# Mutating a minibinder against serine acetyltransferase

The target was serine acetyltransferase from Prevotellaceae, possibly just one domain of it.

Target sequence: MNPFVQGVILTVSSLRLIPHILLYKLYSEQIDDDLLQVQDRKRGVRNFVKVMTRERTFRNLFYYRIGEYMATPIKWLCPGERTLNIWCPSIGKGAHFEHNYATYLNAESIGKNFYCLQLVTLGTGHHEGQEGRPVIGDNVKIMTGATVFGPIRIGNNVTIGAGAVVFKDVPDGCTVVGNPARIVK

Starting minibinder: QSLPERLREEIENMIDNLIKAGEAFSDFLSRLRSGDGDFEDNLADFNARFFDAMFPGDDDDDEFFQFFRRR

Modelled complex:
């Protein structure tokens, strides 16, 4: 295909993102922190367009940030990953979702700089007679296939290893693996 | 600034950008009707002007956008 024709097609197809660019500019302080987590680590309209075009799970995060009222009328123009479900009422700045097929984020709260891979489940459960959702700290990384449930605290700077099953508190700075999860670091 | 004022400013900026993009399209059509210039050069000029109007920024080295800037 002629490179100039490809450029025209890309430009015209990006017209579907006009309302998204408007809302990006309105919410840029928070969205820019998320953009800085993507590989190019750049702010601005052009990088926003590139990331919205290439990164389906970033679309879910963008819609989460602007809220359901603003997002619902425009989602159909640029749909997110249908199997990434974000039911967490509070996620701190600088979140990074990568390959999030079949991922369910139902935590009470998540701190800053959250990193999450695919097949992750955060959910309700019982712990010591109480029902609730996890509270997750800052700089937490959750690897492929991990499950975290119940009214527990995941501390700051925690890494949850691939396939780990976590239903007890994890102290700051720890790495946990296995089912049931145990501290290895 | 209040949220309504910020929204108004961003809408006005978007309208200005759309006007610039429309001018680029109008110029392209004018050249097409008059037979002025080479078609691929005129299309490349339109594409570059339209993109710069709609998506302002500085990404000259970004491989994603290089399509618009090559001749």
């Amino acid at each position: 295909m002629n490179p100039f024709v490809q450029g025209v097609i890309l430009t015209v197809s990006s017209l579907r993102l006009i309302p998204h660019i408007l809302l990006y500019k309105l919410y840029s302080e928070q969205i820019d922190d998320d953009l800085l987590q993507v590989q190019d680590r750049k702010r601005g309209v052009r990088n926003f367009v590139k990331v919205m075009t290439r990164e389906r799970t970033f679309r879910n995060l963008f819609y989460y940030r602007i809220g359901e009222y603003m997002a619902t009328p425009i989602k159909w123009l640029c749909p997110g990953e249908r199997t990434l479900n974000i039911w967490c009422p509070s996620i701190g700045k600088g979140a990074h979702f990568e390959h999030n097929y079949a991922t369910y984020l139902n935590a009470e709260s998540i701190g800053k700089n959250f990193y999450c891979l695919q097949l992750v489940t955060l959910g309700t459960g019982h712990h010591e007679g109480q029902e609730g959702r996890p509270v997750i700290g800052d700089n937490v990384k959750i690897m492929t296939g991990a499950t975290v449930f119940g009214p527990i605290r995941i501390g700051n700077n925690v890494t949850i290893g691939a396939g780990a099953v976590v239903f007890k508190d994890v102290p700051d700075g720890c790495t946990v693996v296995g089912n049931p999860a145990r501290i290895v670091k | 600034q209040s949220l309504p004022e910020r929204l108004r400013e961003e809408i006005e900026n978007m309208i200005d950008n759309l006007i610039k993009a429309g001018e680029a399209f109008s110029d392209f059509l004018s050249r097409l009707r008059s037979g002025d210039g080479d078609f691929e050069d005129n299309l490349a000029d339109f594409n570059a002007r339209f993109f710069d109007a709609m998506f302002p920024g500085d990404d000259d080295d970004d491989e994603f956008f290089q399509f618009f800037r090559r001749r």

All structures and binding outcomes here were computed predictions, not measurements.

## Helix 3

The first mutant, F65T, ranked worse than the starting design. It swapped an aromatic ring in the binder's third helix for a small polar side chain. Neither version docked reliably, so contacts could not explain the drop.

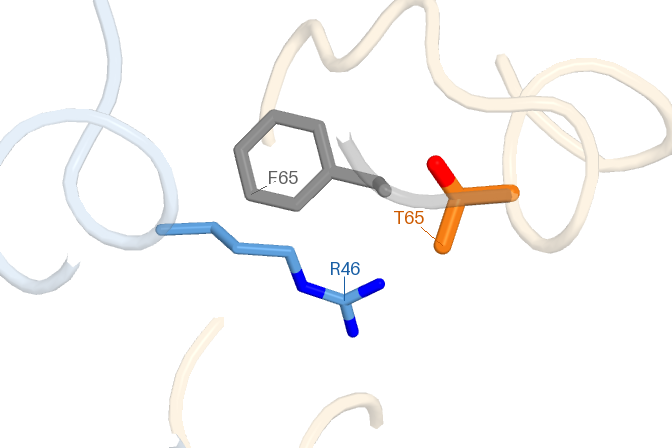
F65T near target Arg46, with the old binder laid onto the new pose (old side chain gray, new one orange, target residues blue). In every panel, a dashed line is a polar contact in that particular model; the text counts only contacts that most of the models share.

F68L, in the same helix, was predicted to improve binding and became the baseline. The binder now settled into a defined position, yet Leu68 only grazed target Arg46. The benefit may have been indirect, perhaps through how the helix sat.

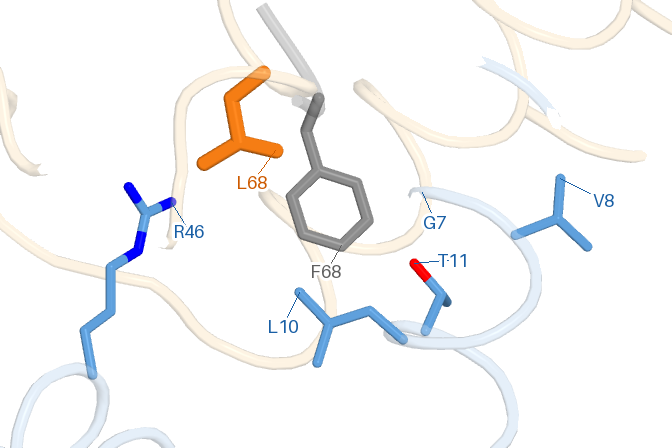
F68L with target Leu10, Thr11 and Arg46.

Predicted affinity fell with F65Q. Binder Phe65 had rested against target Arg46 and Lys50, whose long side chains offer a ring some nonpolar surface. Glutamine may have replaced that poorly, though the mutant's placement was too uncertain to tell.

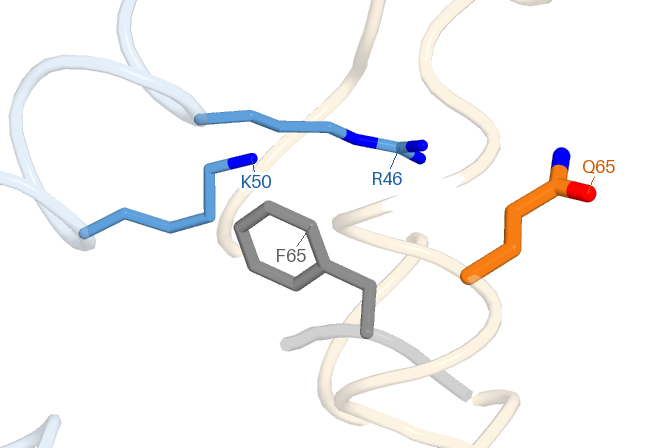
F65Q beside target Arg46 and Lys50.

## Helix 2 and the flanking contacts

E40F was inferior to the baseline by the score. Glu40, in the binder's second helix, had hydrogen-bonded to target Asn2 and leaned on target Phe4. A phenyl ring cannot supply that hydrogen bond, and no dependable complex emerged.

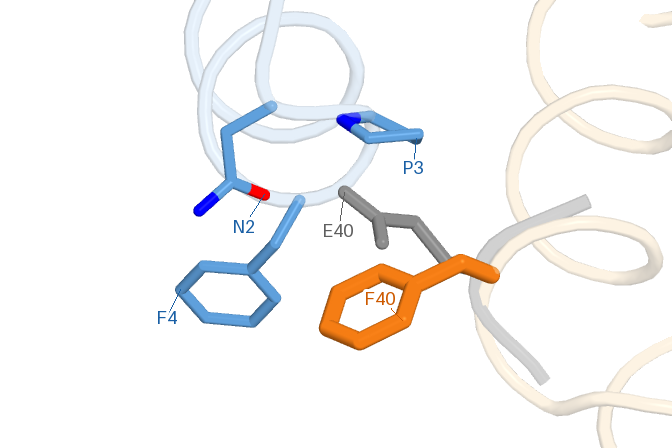
E40F with target Asn2, Pro3 and Phe4.

Combining E10Y in helix 1 with N47A in helix 2 was predicted to impair binding severely. Binder Glu10 had formed a salt bridge with target Lys25, while binder Asn47 had touched the target's Val8 and hydrogen-bonded to its Thr11 and Gly7 backbone. The mutant lacked a clear binding mode, and either mutation could have been responsible.

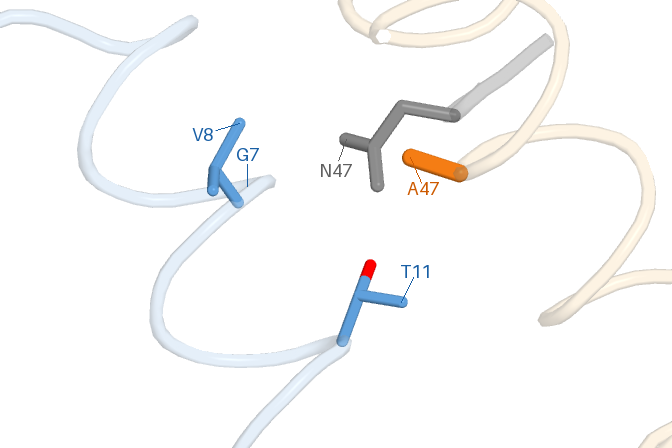
N47A with target Gly7, Val8 and Thr11.

D52H, also in helix 2, was expected to be a weaker binder. Asp52 had made a salt bridge with target Arg46, which a mostly neutral histidine would be unlikely to preserve. The docking became uncertain.

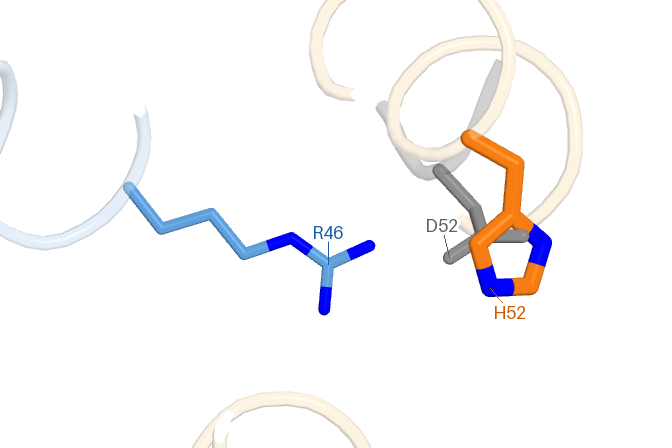
D52H next to target Arg46.

R70Y, in the binder's tail, ranked worse. Arg70 had only brushed target Phe4, so that contact did little to explain why the tyrosine mutant could not be placed reliably.

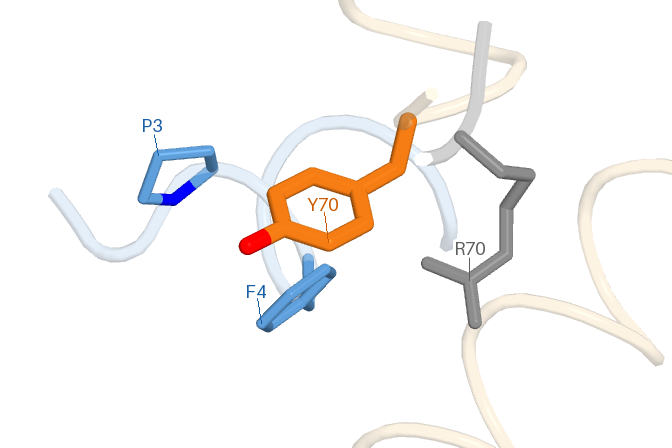
R70Y near target Pro3 and Phe4, with the mutant laid onto the earlier design's pose.

## Nonpolar contacts along the target's helices

With F50I in helix 2 and E63Q in helix 3, predicted affinity fell sharply. Binder Phe50 had covered target Thr11 and Leu15, whereas binder Glu63 had scarcely reached target Arg54. The mutant had no settled orientation. Losing the ring seemed the likelier cause, but the mutations were not tested separately.

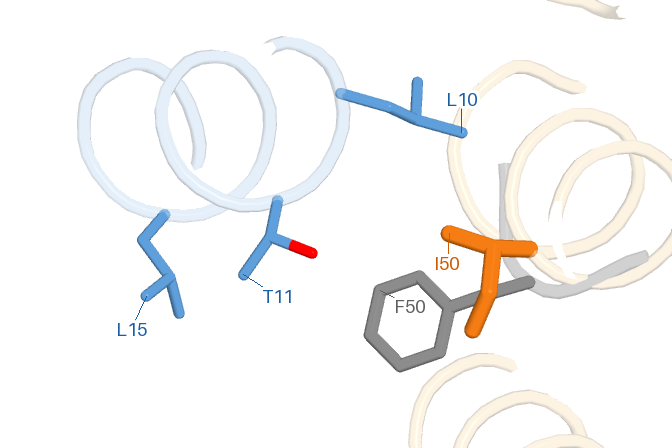
F50I with target Leu10, Thr11 and Leu15.

F55W was predicted to impair binding. Phe55, in the binder's loop after helix 2, had nestled against target Ser14, Leu15 and Ile21, with a backbone hydrogen bond to target Arg46. The mutant did not dock convincingly, possibly because the indole was too bulky for that spot.

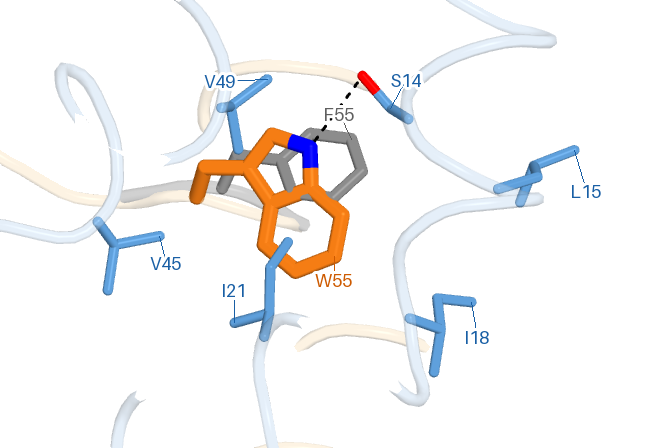
F55W among target Ser14, Leu15, Ile18 and Ile21.

L3E, near the start of helix 1, ranked far worse. Binder Leu3 had made a hydrophobic contact with target Leu26. A carboxylate is a poor partner for leucine, which may explain why the complex became ill-defined.

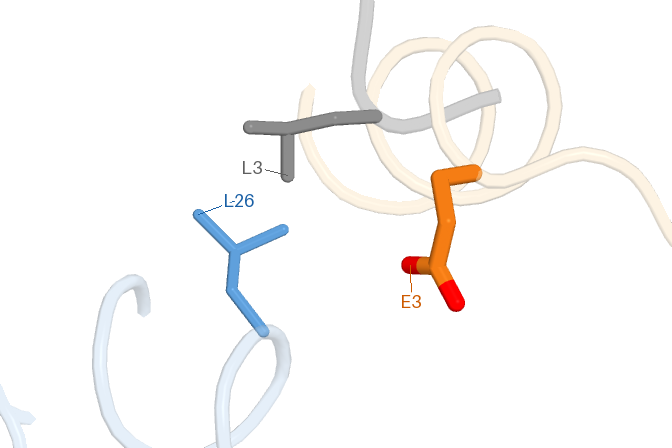
L3E beside target Leu26.

F64L was expected to be a much weaker binder. Phe64 in helix 3 had spanned target Leu10, Lys50, Thr53 and Arg54. Leucine kept the hydrophobic character but probably lacked the ring's reach, and no trustworthy arrangement was found.

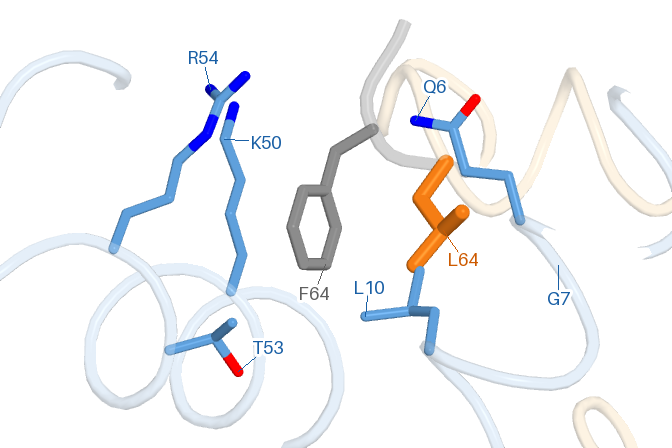
F64L near target Leu10, Lys50, Thr53 and Arg54, with the mutant laid onto the earlier design's pose.

With N47F, predicted affinity rose sharply, and the mutation joined F68L in the baseline. Binder Asn47's hydrogen bonds to target Gly7 and Thr11 gave way to a ring lying across target Phe4, Gly7 and Val8. Glycine has no side chain, so it plausibly left room for a flat aromatic group.

The rest of the interface shifted too. Binder Ile11, Met14 and Leu18 picked up target Leu22, Ile21 and Ile18, respectively, while binder Met54 left target Ile18 and binder Phe55 left target Ser14 and Leu15.

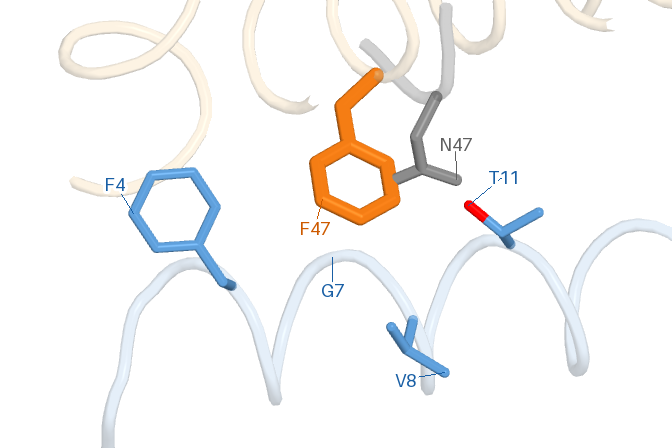
N47F with target Phe4, Gly7, Val8 and Thr11.

L3W was far inferior to this baseline by the score. Tryptophan kept the contact with target Leu26 and also reached target Met70. Elsewhere, binder Phe55 regained contacts with target Ser14 and Arg46, but binder Asp58 lost its hydrogen bonds to the backbone of target Val45 and Arg46. The larger side chain may have nudged the whole binder out of position.

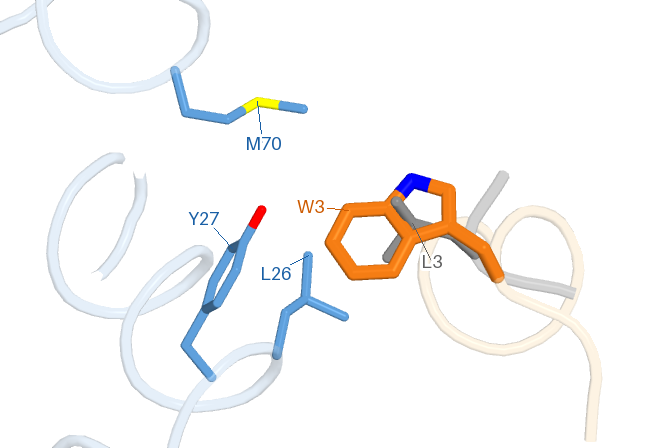
L3W with target Leu26, Tyr27 and Met70.

## Around target Arg46

Together, I19R and F65T were predicted to improve binding, and both were carried forward. Position 19 in helix 1 made no lasting target contact before or after. Binder Thr65 hydrogen-bonded to target Arg46, where the ring had simply rested.

Binder Phe51 also gained target Gly7, and binder Phe55 gained target Leu10 and Ser14. The losses included binder Asp52's salt bridge to target Arg46 and binder Phe50's contact with target Ser14. F65T alone had ranked worse in the starting design, so either the changed background or Arg19 could have made the difference.

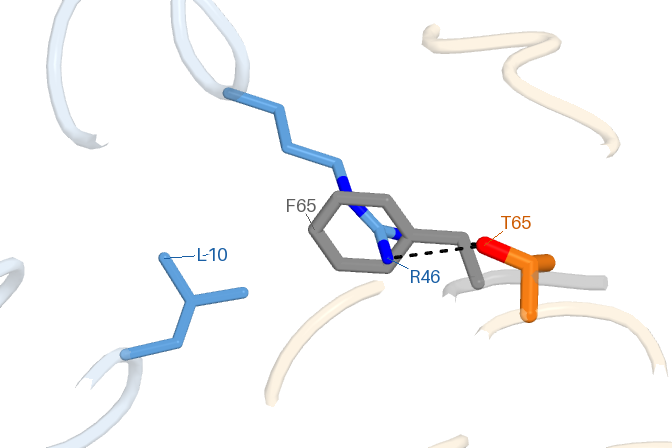
F65T with target Leu10 and Arg46.

## Target Phe4 and Lys25

F47L ranked worse than the new baseline. Of the target's Phe4, Gly7 and Val8, leucine reached only Gly7. Binder Ala44 picked up target Phe4, and binder Phe51 traded target Thr11 for Arg46. This suggested that the site rewarded the ring's breadth as well as its hydrophobicity.

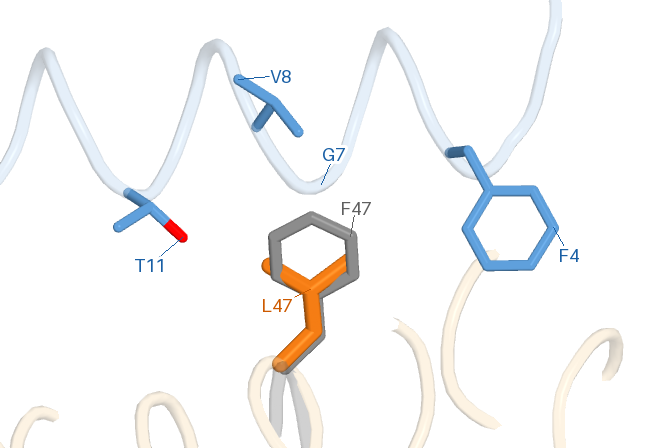
F47L with target Phe4, Gly7, Val8 and Thr11.

Predicted affinity fell with E40M. Binder Glu40 and its replacement both touched target Phe4, so the contacts offered no explanation. As with phenylalanine earlier, a more hydrophobic residue here did not help.

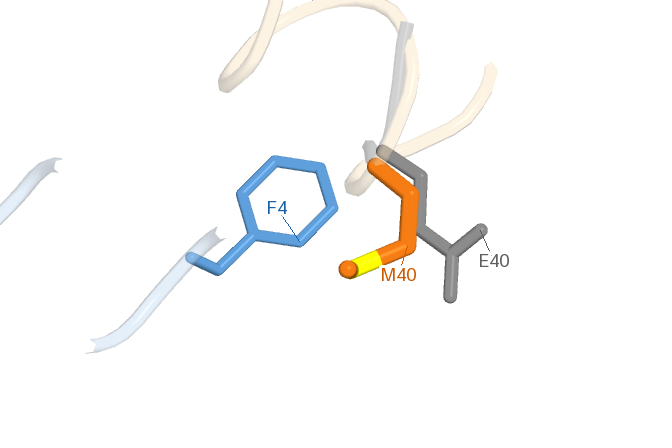
E40M beside target Phe4.

E10R was expected to be a far weaker binder. Arginine still lay against target Lys25 and added target Leu26, but it replaced a salt bridge with two positive charges side by side. Binder Leu3 and Arg6 also lost their hold on target Leu26, so repulsion may have displaced this end of helix 1.

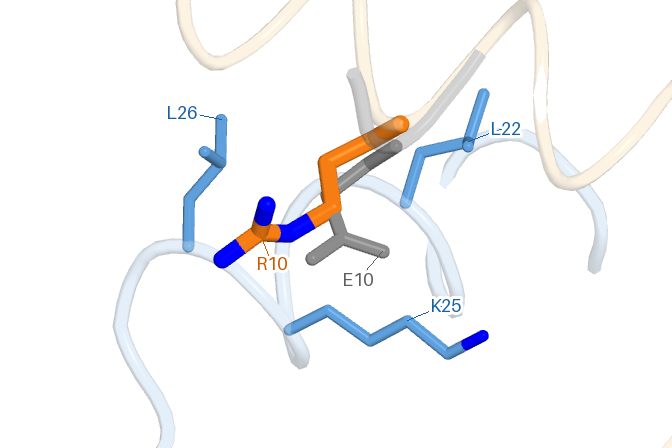
E10R with target Leu22, Lys25 and Leu26.

## What the target wants from a binder

The best design carried F68L, N47F, I19R and F65T. It ranked far better than the start and had a confidently modelled interface.

Final sequence: QSLPERLREEIENMIDNLRKAGEAFSDFLSRLRSGDGDFEDNLADFFARFFDAMFPGDDDDDEFTQFLRRR

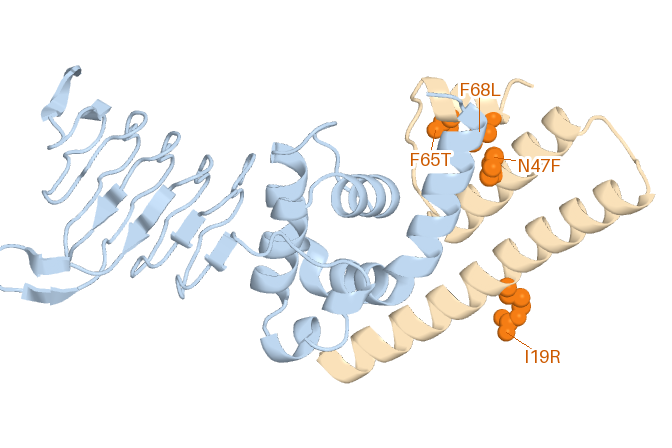
The final complex, with the target pale blue, the binder pale orange and the side chains that differ from the start as orange spheres.

The predictions favored broad nonpolar coverage of the target's first helix, from Pro3 to Leu15, supplied largely by binder Phe47, Phe50, Phe51, Phe55, Phe64 and Phe67. Position 47 gave the clearest lesson, with phenylalanine ranking above both asparagine and leucine. Along helix 1, binder Leu3, Leu7, Ile11, Met14 and Leu18 covered the target's Ile18, Ile21, Leu22 and Leu26.

At the target's basic residues, the models favored acidic partners. Binder Glu10 paired with target Lys25, and binder Asp58, Asp60 and Asp62 met the cluster of target Lys42, Arg46 and Lys50, although those aspartates were never varied. Thr65 added a hydrogen bond to the same arginine, but ranked better only in a later background and alongside Arg19. Leucine was preferred to phenylalanine at binder position 68 despite little direct contact.

The predictions argued against a positive charge at binder position 10, glutamate or tryptophan at 3, tryptophan at 55, leucine at 47 or 64, and phenylalanine or methionine at 40. Extra bulk or hydrophobicity was favored only where it appeared to fit the target's surface.